# Substitutions in a minibinder against a Salinarimonas SCP2 domain-containing protein

The starting design is a 78-residue minibinder built from helices and strands, and it has no reliably predicted position on its target. That target is an SCP2 domain-containing protein from Salinarimonas, and the sequence shown may be a single domain of it.

Starting design: DEELKKFLKILEDHPFITDYAIQYDLDQDEDEEVDLNYRILEPFKEKDGGNATYLKSESGKTIKVVEKDGVFSFEKIN

Target: MLNLRLTDFFVVEREFATPDEIKRHVAQAKESRGPLHALLFFSTEKQQSWFVAAGGALHLVVDHTNEASPKILWTIPLDELGSVEIGERSRTTGLITVGGKRPRFFSKKLFADEPIDVRLRDMIERARQRTPYAA

Predicted complex (target, then binder):
């Protein structure tokens, strides 16, 4: 019998993917090229959720340690992205809704220094930017 | 009793526990209608001495929460 913490009841089969592994997973699965950006927004002992900007699109990636690999749940082209709405859930968890997709939980502790909507917008802007000078 | 009150207080003081179960369940079926409003029902003792309750949504979803010896587990009922 494992002596688990109150919040840690899943058996951990593998470690979480690193940010680079998450980015490469998306790049390979979507055959995308160019810059890759990742933002961790939900983290527990057994599951993490990421936004990844790759190939002109935003991807939602979930990483559950009891499954073999990360899974891309949806992809939205950046030019079709629509609104980002922030909601309240509990003292540890907030809600983020992107475009017409279902609401997702986010870990408030990850965004103590900068709000999630600001960090996501900054990532999207970096993904959209072209070189400041053009040939 | 005292153990059930402590169990309920842990769930109330650590909403992360129930949010974790809800988000994991939602990740299994992304096409299902979203209902995030769950209530923690009156806790009870199981035969093996564990503490249990139900999380029940307004849409009729039910998740059983069981704690025994500091180990939490979840089961989707419907």
């Amino acid at each position: 019998m494992l002596n688990l913490r109150l919040t840690d009841f899943f058996v951990v089969e593998r470690e979480f993917a690193t940010p680079d592994e998450i980015k490469r997973h998306v790049a390979q699965a979507k055959e995308s090229r160019g810059p890759l950006h990742a933002l961790l927004f939900f983290s527990t002992e057994k599951q993490q959720s990421w936004f990844v900007a790759a190939g002109g699109a935003l991807h939602l990636v979930v990483d559950h340690t009891n499954e073999a690999s990360p899974k891309i749940l949806w992809t939205i082209p950046l030019d079709e992205l629509g609104s980002v709405e922030i909601g309240e859930r509990s003292r540890t968890t907030g809600l983020i809704t992107v475009g017409g997709k279902r609401p997702r939980f986010f870990s408030k502790k990850l965004f103590a220094d900068e709000p999630i909507d600001v960090r996501l917008r900054d990532m999207i802007e970096r993904a959209r930017q072209r070189t400041p000078y053009a040939a | 009793d005292e153990e059930l009150k402590k169990f309920l207080k842990i769930l109330e003081d650590h909403p992360f526990i129930t949010d974790y179960a809800i988000q994991y369940d939602l990740d299994q079926d992304e096409d299902e209608e979203v209902d995030l409003n769950y209530r923690i029902l009156e806790p009870f003792k199981e035969k093996d001495g564990g503490n249990a309750t139900y999380l029940k949504s307004e849409s009729g979803k039910t998740i059983k929460v069981v704690e025994k010896d500091g180990v939490f587990s979840f089961e989707k009922i419907n």

All structures and outcomes here are computed rather than measured, with each change in binding reflecting how a structure prediction model rates that mutant's interface.

## E32->K

Binder E32 lies in a loop and has no assignable partners on the target. What does reversing its charge do?

Result: Predicted binding is reduced, and the starting design stays. The mutant also lacks a reliable pose, so contacts cannot explain the difference.

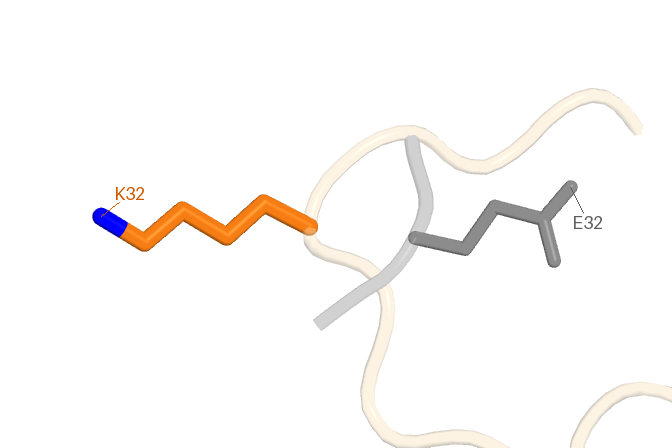
E32->K, with the old side chain gray and the new one orange; target residues, blue in close-ups, are too distant to appear here. Dashes in these pictures mark polar contacts in a single prediction; the text follows the consensus of the predictions, so the two can differ.

## Q23->R

Binder Q23 sits in helix 2, and its contacts are likewise undefined. How does a longer, positively charged arginine fare in its place?

Result: The substitution reduces predicted binding and is dropped. The binder still has no settled position, which leaves the cause unclear.

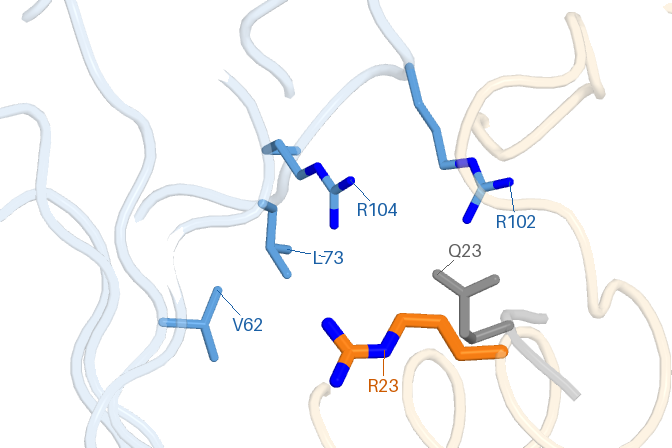
Q23->R, shown with target V62, L73, R102 and R104.

## Y20->Q

Binder Y20, also in helix 2, has no defined contacts either. What follows when its aromatic ring gives way to a flexible amide?

Result: Predicted binding is greatly improved, and this mutant becomes the best design so far. The binder now takes a defined pose. Q20 rests against target F42 and T44, hydrogen bonds to T44, and uses its backbone to bond with target Q47. Glutamine can both donate and accept hydrogen bonds, and it probably fits this partly polar spot better than a bulky ring.

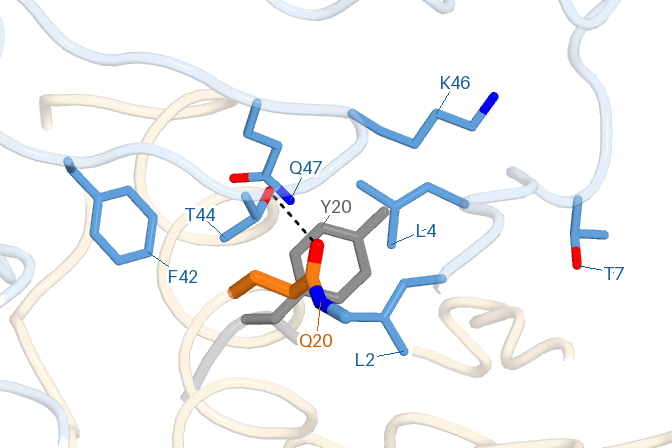
Y20->Q, with target residues including F42, T44, K46 and Q47.

## S73->G

Binder S73, in strand 5, only grazes target R5. Does removing its side chain matter?

Result: Predicted binding is essentially unchanged, and serine stays. G73 brushes target L6, while binder Q20 trades packing against target F42 for packing against Q47. The serine side chain seems to contribute little.

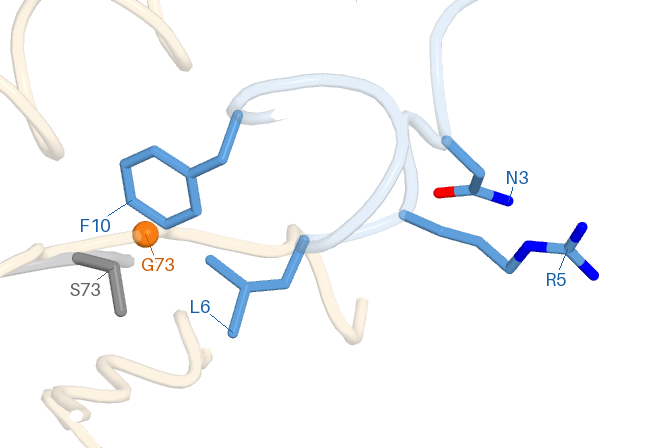
S73->G beside target N3, R5, L6 and F10.

## V71->E

Binder V71, in strand 5, makes faint contact with target N3. What is the effect of putting an acidic side chain here?

Result: This mutant improves predicted binding, so E71 is carried forward with Q20. The pose shifts, and binder F16 now packs against target T44. E71 itself ends up near target E13, a pairing of like charges that would normally be unfavorable. Its own contacts therefore do not explain the gain, which may come from the repositioning.

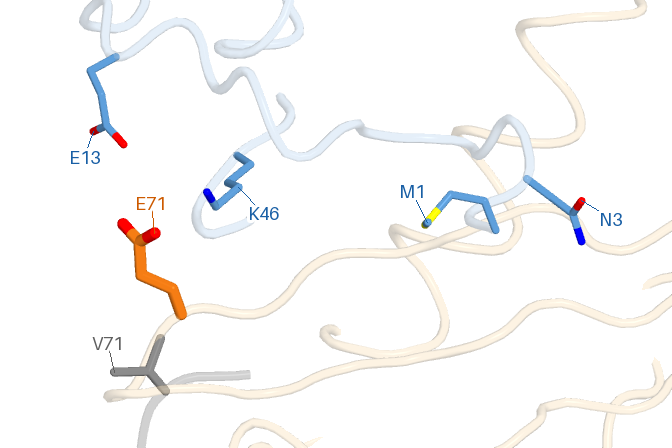
V71->E, shown with target M1, N3, E13 and K46.

## L36->E

Binder L36 is a loop residue that lies against target L95 and F105, with its backbone hydrogen bonded to target R89. How does glutamate do in this setting?

Result: Predicted binding is reduced, and leucine is kept. E36 has no lasting contact with the target, and the pose moves. Binder F16 leaves target T44, and the backbones of binder D29 and E30 lose their bonds to target R102. New packing of binder D19 against target R89 and a salt bridge from binder D27 to R102 do not compensate. Leucine probably anchors the loop on a hydrophobic patch where a charge is costly to bury.

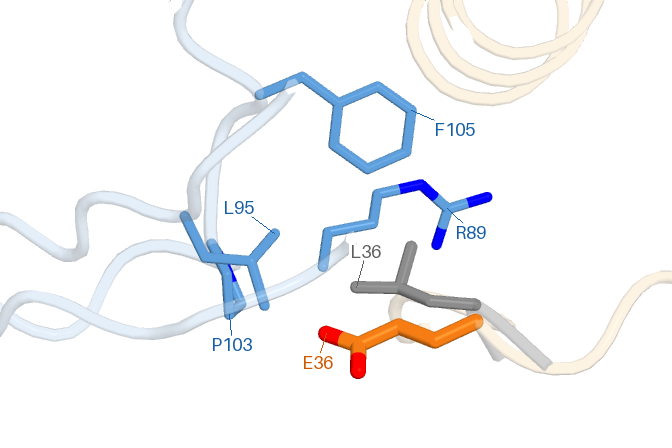
L36->E beside target R89, L95, P103 and F105.

## D19->S

Binder D19, in helix 2, forms a salt bridge with target R89, hydrogen bonds to target T93, and packs against T93 and F105. What happens with a smaller, neutral serine?

Result: Predicted binding is sharply reduced, and the mutant is set aside. The binder can no longer be placed reliably. Serine can hydrogen bond, but it lacks the charge and reach of aspartate, which suggests that the pairing with target R89 and T93 helps hold the helix in position.

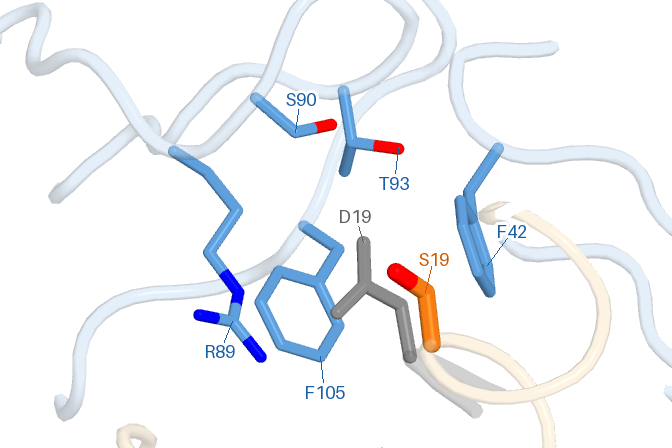
D19->S, with target F42, R89, S90, T93 and F105.

## F16->Y

Binder F16, in helix 2, rests against target T44. What does adding a hydroxyl to its ring do?

Result: A large improvement in predicted binding makes this the best design so far, now carrying Y16, Q20 and E71. Y16 keeps the contact with target T44, adds packing against target T92, and forms a backbone hydrogen bond to T92. Binder Q20 gains a hydrogen bond to the backbone of target K46, and binder E71 is no longer close to target E13.

No hydrogen bond is assigned to the new hydroxyl itself. The more polar ring may simply sit better between the threonines, letting neighboring contacts settle.

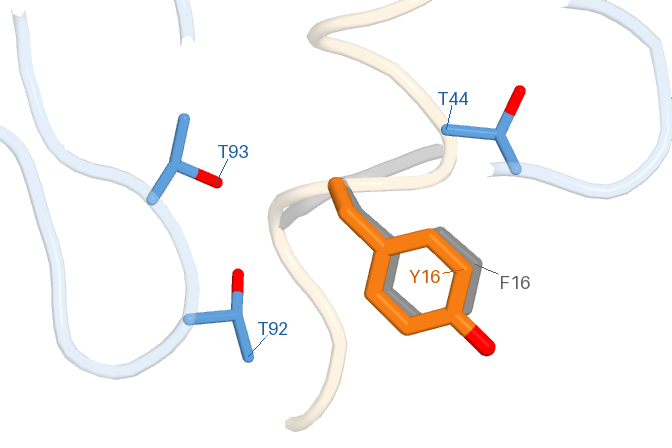
F16->Y beside target T44, T92 and T93.

## D29->S

Binder D29, in a loop, hydrogen bonds through its backbone to target R102. How does exchanging its carboxylate for a hydroxyl affect the design?

Result: There is no clear change in predicted binding, and D29 stays. S29 makes the same backbone bond. As the pose shifts, binder D31 replaces E32 in bonding to target R102, binder V34 meets target P103, and binder Q20 loses its bond to the backbone of target K46. A contact made by the main chain plausibly tolerates a different side chain.

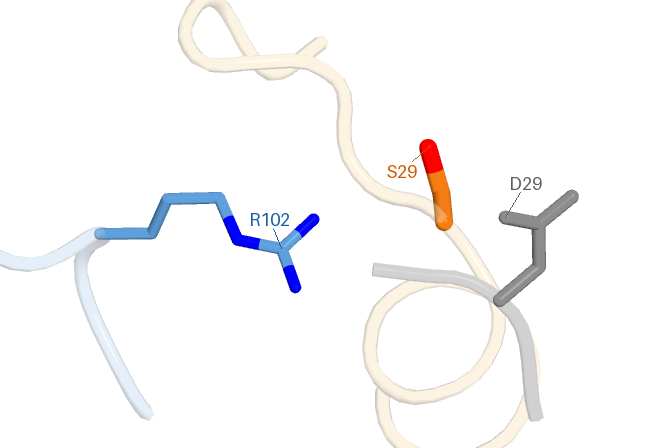
D29->S next to target R102.

## Q20->F

Binder Q20, in helix 2, now packs among target F42, T44, K46 and Q47. It hydrogen bonds to T44 and the backbone of K46, and its own backbone bonds to Q47. What does phenylalanine make of this site?

Result: Predicted binding is greatly reduced, so glutamine remains. F20 still lies against target T44, K46 and Q47, but the hydrogen bonds are gone. The pose shifts, and binder P15 and Y16 lose contact with target T92. Tyrosine and phenylalanine both fare much worse than glutamine here, suggesting that the site favors a slim, hydrogen-bonding side chain over a ring.

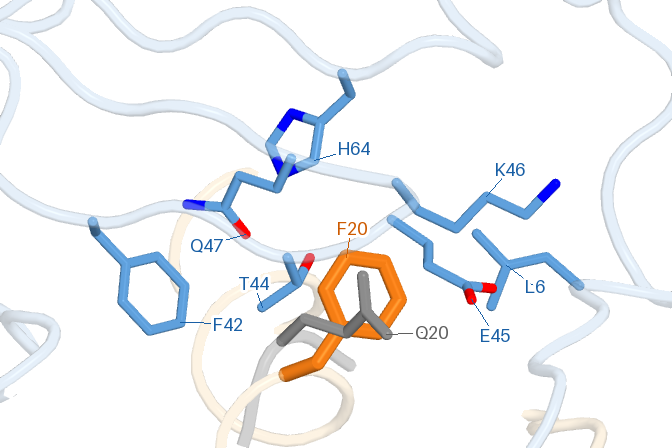
Q20->F, with target residues including F42, T44, K46 and Q47.

## Y54->D

Binder Y54, in strand 3, has no persistent contact with the target. What comes of replacing it with a small acidic residue?

Result: Predicted binding stays about the same, and the substitution is not kept. D54 does not engage the target either. Elsewhere, binder D27, L36 and E71 gain packing against target V62, P103 and K46, respectively, while binder Q20 loses its bond to the K46 backbone. Added contacts do not necessarily make a better design.

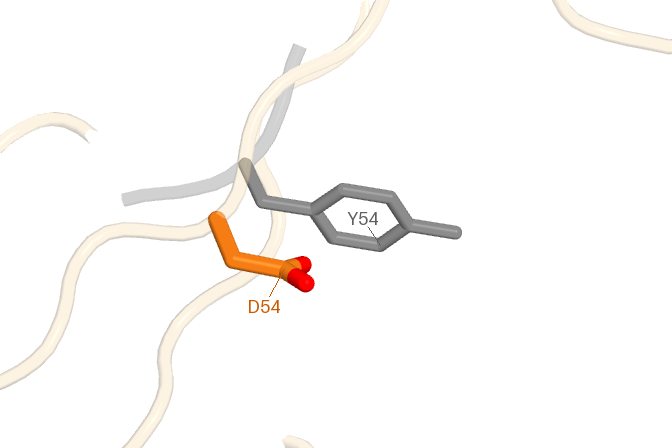
Y54->D, with no target residue near enough to be drawn.

## E75->A

Binder E75, in strand 5, leans on target F9. What happens when it is trimmed to alanine?

Result: The mutant leaves predicted binding effectively unchanged, and E75 is retained. A75 only skims target L4, T7, D8 and F9, so the longer side chain's packing appears dispensable.

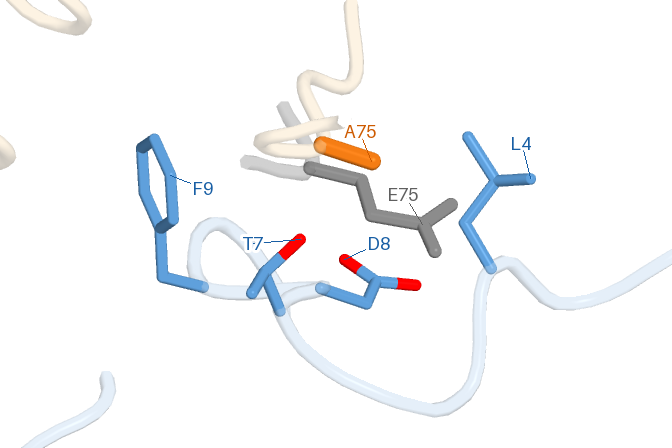
E75->A beside target L4, T7, D8 and F9.

## D27->I

Binder D27, in helix 2, packs against target L73 and forms a salt bridge with target R104. With both a hydrophobic and a charged neighbor, how does isoleucine fare?

Result: Predicted binding is heavily reduced, and aspartate stays. The mutant has no dependable pose. Isoleucine could in principle suit target L73, but it cannot pair with R104, so the salt bridge is likely the more important interaction.

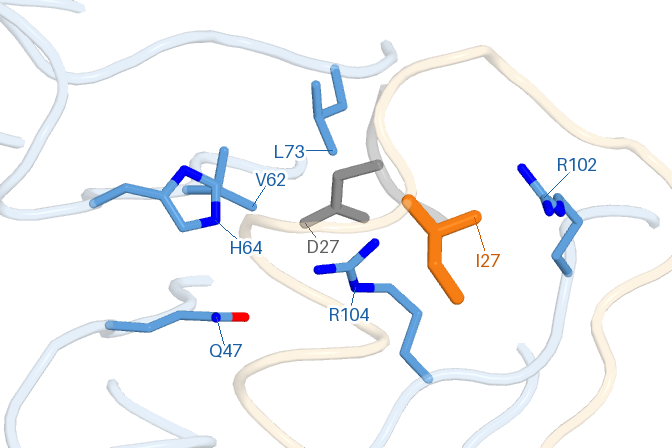
D27->I, with target residues including V62, L73, R102 and R104.

## Y16->L

Binder Y16, in helix 2, lies against target T44 and T92 and has a backbone hydrogen bond to T92. What does a shorter, branched leucine do here?

Result: A large reduction in predicted binding follows, and tyrosine is kept. L16 packs against target F42 and T44 in a shifted pose, but neither it nor binder P15 holds on to target T92. Of phenylalanine, leucine and tyrosine, only tyrosine engages both threonines, which may be why it is favored.

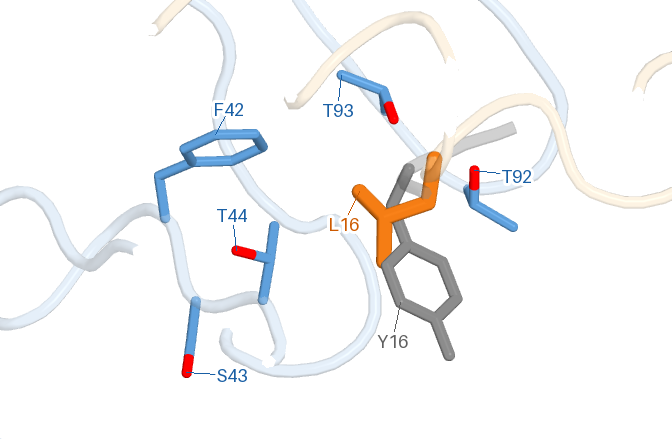
Y16->L, shown with target F42, S43, T44, T92 and T93.

## Q23->L

In the best design so far, binder Q23 extends from helix 2 to pack against target F42 and F105, and it hydrogen bonds to the backbone of F105. How does a nonpolar leucine do beside these rings?

Result: The substitution greatly reduces predicted binding and is dropped. No reliable pose remains. Although the neighboring side chains are hydrophobic, the target backbone offers a polar partner that leucine cannot satisfy, and losing that bond is a likely cause.

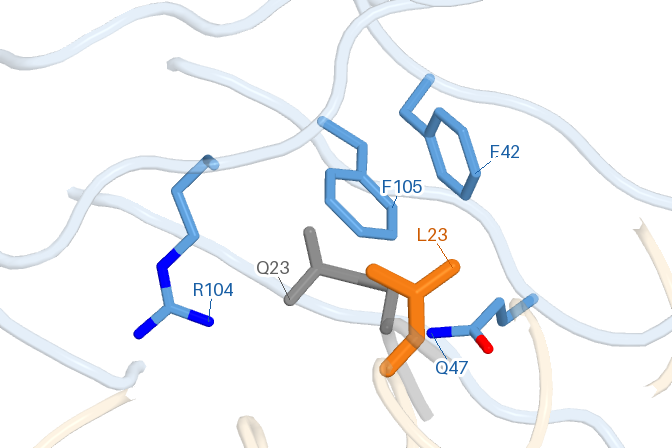
Q23->L beside target F42, Q47, R104 and F105.

## V66->M

Binder V66, in strand 4, sits against target F9. What is the effect of a longer, more flexible methionine?

Result: Predicted binding is much the same, and valine stays. M66 makes no sustained contact with the target. As at binder position 75, giving up packing against target F9 seems to cost little.

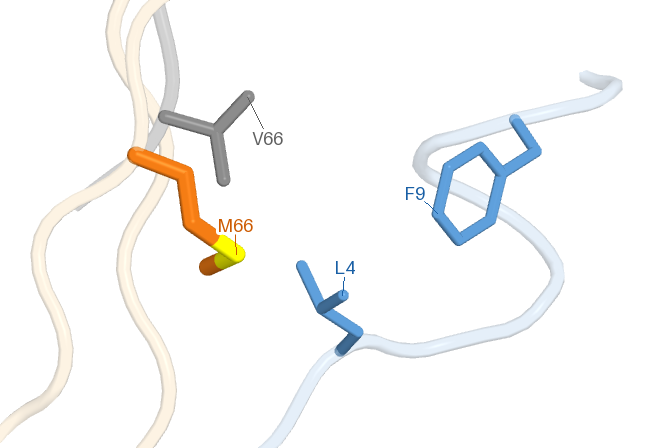
V66->M near target L4 and F9.

## E46->K

Binder E46, in strand 2, has no consistent partner on the target. Does a charge reversal here make a difference?

Result: Predicted binding is practically unchanged, so the glutamate remains. The lysine finds no steady partner either, which fits a position outside the interface.

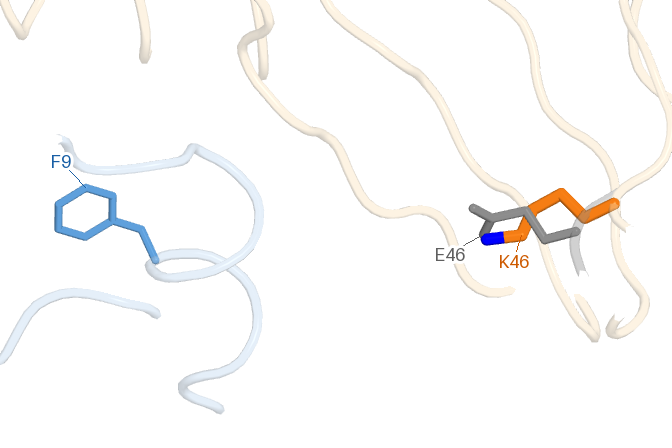
Binder E46->K, shown with target F9.

## H14->L

Binder H14, in the loop just before helix 2, lightly brushes target T92. What does a hydrophobic leucine do in its place?

Result: No appreciable change in predicted binding appears, and histidine is retained. L14 makes only glancing contact with target R91 and T92, probably too little for the exchange to matter.

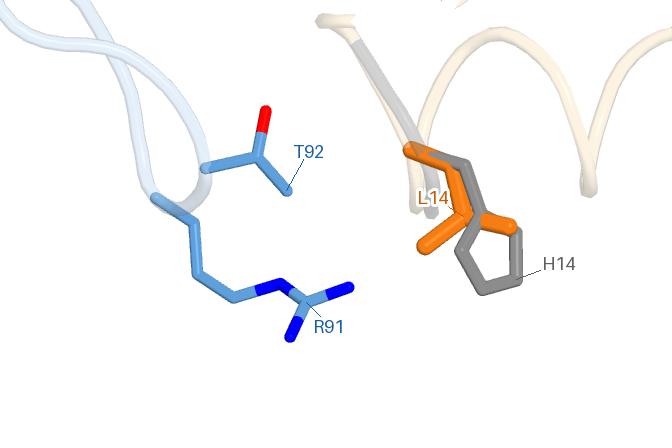
H14->L beside target R91 and T92.

## Q23->Y

Binder Q23, in helix 2, touches target F42 and F105 and bonds to the F105 backbone. How does tyrosine, with both a ring and a hydroxyl, fare here?

Result: Predicted binding is strongly reduced, and glutamine stays. The binder loses its defined pose. Tyrosine is probably too bulky and rigid to put its hydroxyl where the amide sits. Leucine also fares worse, as does arginine in the starting design, suggesting that glutamine's size and hydrogen-bonding geometry both matter.

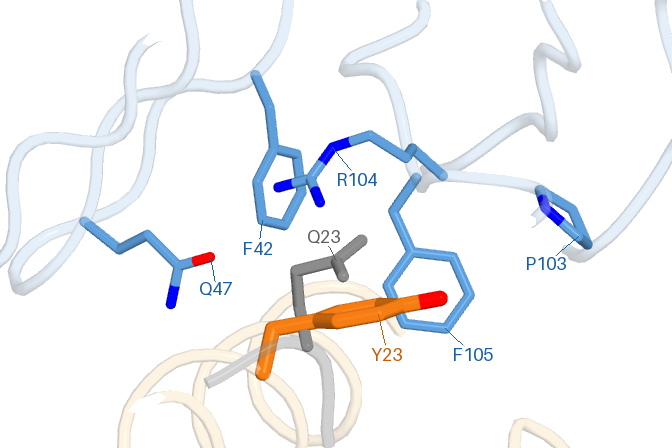
Q23->Y, with target F42, Q47, P103, R104 and F105.

## The design with Y20->Q, V71->E and F16->Y

The best design overall carries these three substitutions. Its predicted binding is greatly improved over the start, and its interface is modelled with confidence.

Final design: DEELKKFLKILEDHPYITDQAIQYDLDQDEDEEVDLNYRILEPFKEKDGGNATYLKSESGKTIKVVEKDGEFSFEKIN

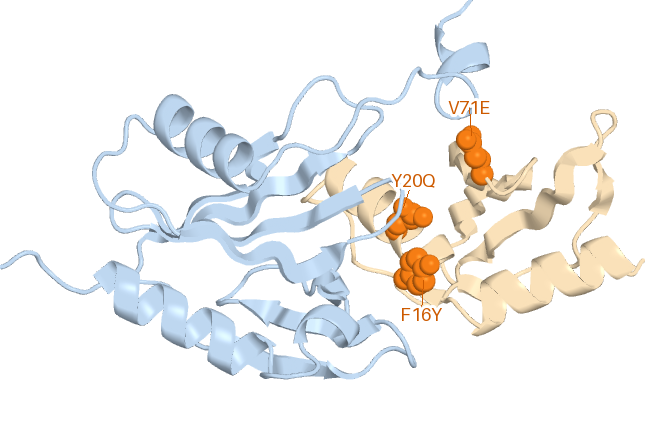
The whole final complex, with the target pale blue, the binder pale orange and the side chains that differ from the start as orange spheres.

## What this target wants from a binder

The predictions favor an interface carried by binder helix 2, with side chains that combine packing and polar contacts. Position 16 favors tyrosine, spanning target T44 and T92. Positions 19 and 27 favor aspartates that pair with target R89 and R104, respectively. Positions 20 and 23 favor glutamines, which pack against target F42 while hydrogen bonding to the target backbone at K46 and F105. Binder P15, I22 and Y24 also contact the target, but their preferences are untested.

After the helix, the favored loop offers backbone hydrogen bonds to target R102 and places a hydrophobic leucine, binder L36, against target L95 and F105. Glutamate is preferred to valine at binder position 71, though no direct contact accounts for this. The single substitutions at binder positions 14, 29, 46, 54, 66, 73 and 75 make little predicted difference.

The predictions argue against replacing the acids at binder positions 19 and 27 with neutral residues, putting aromatic rings at 20 or 23, using leucine at 16 or 23, and placing an acid at 36. On this face of the target, they consistently favor keeping a well-placed hydrogen bond or salt bridge over trading it for hydrophobic bulk.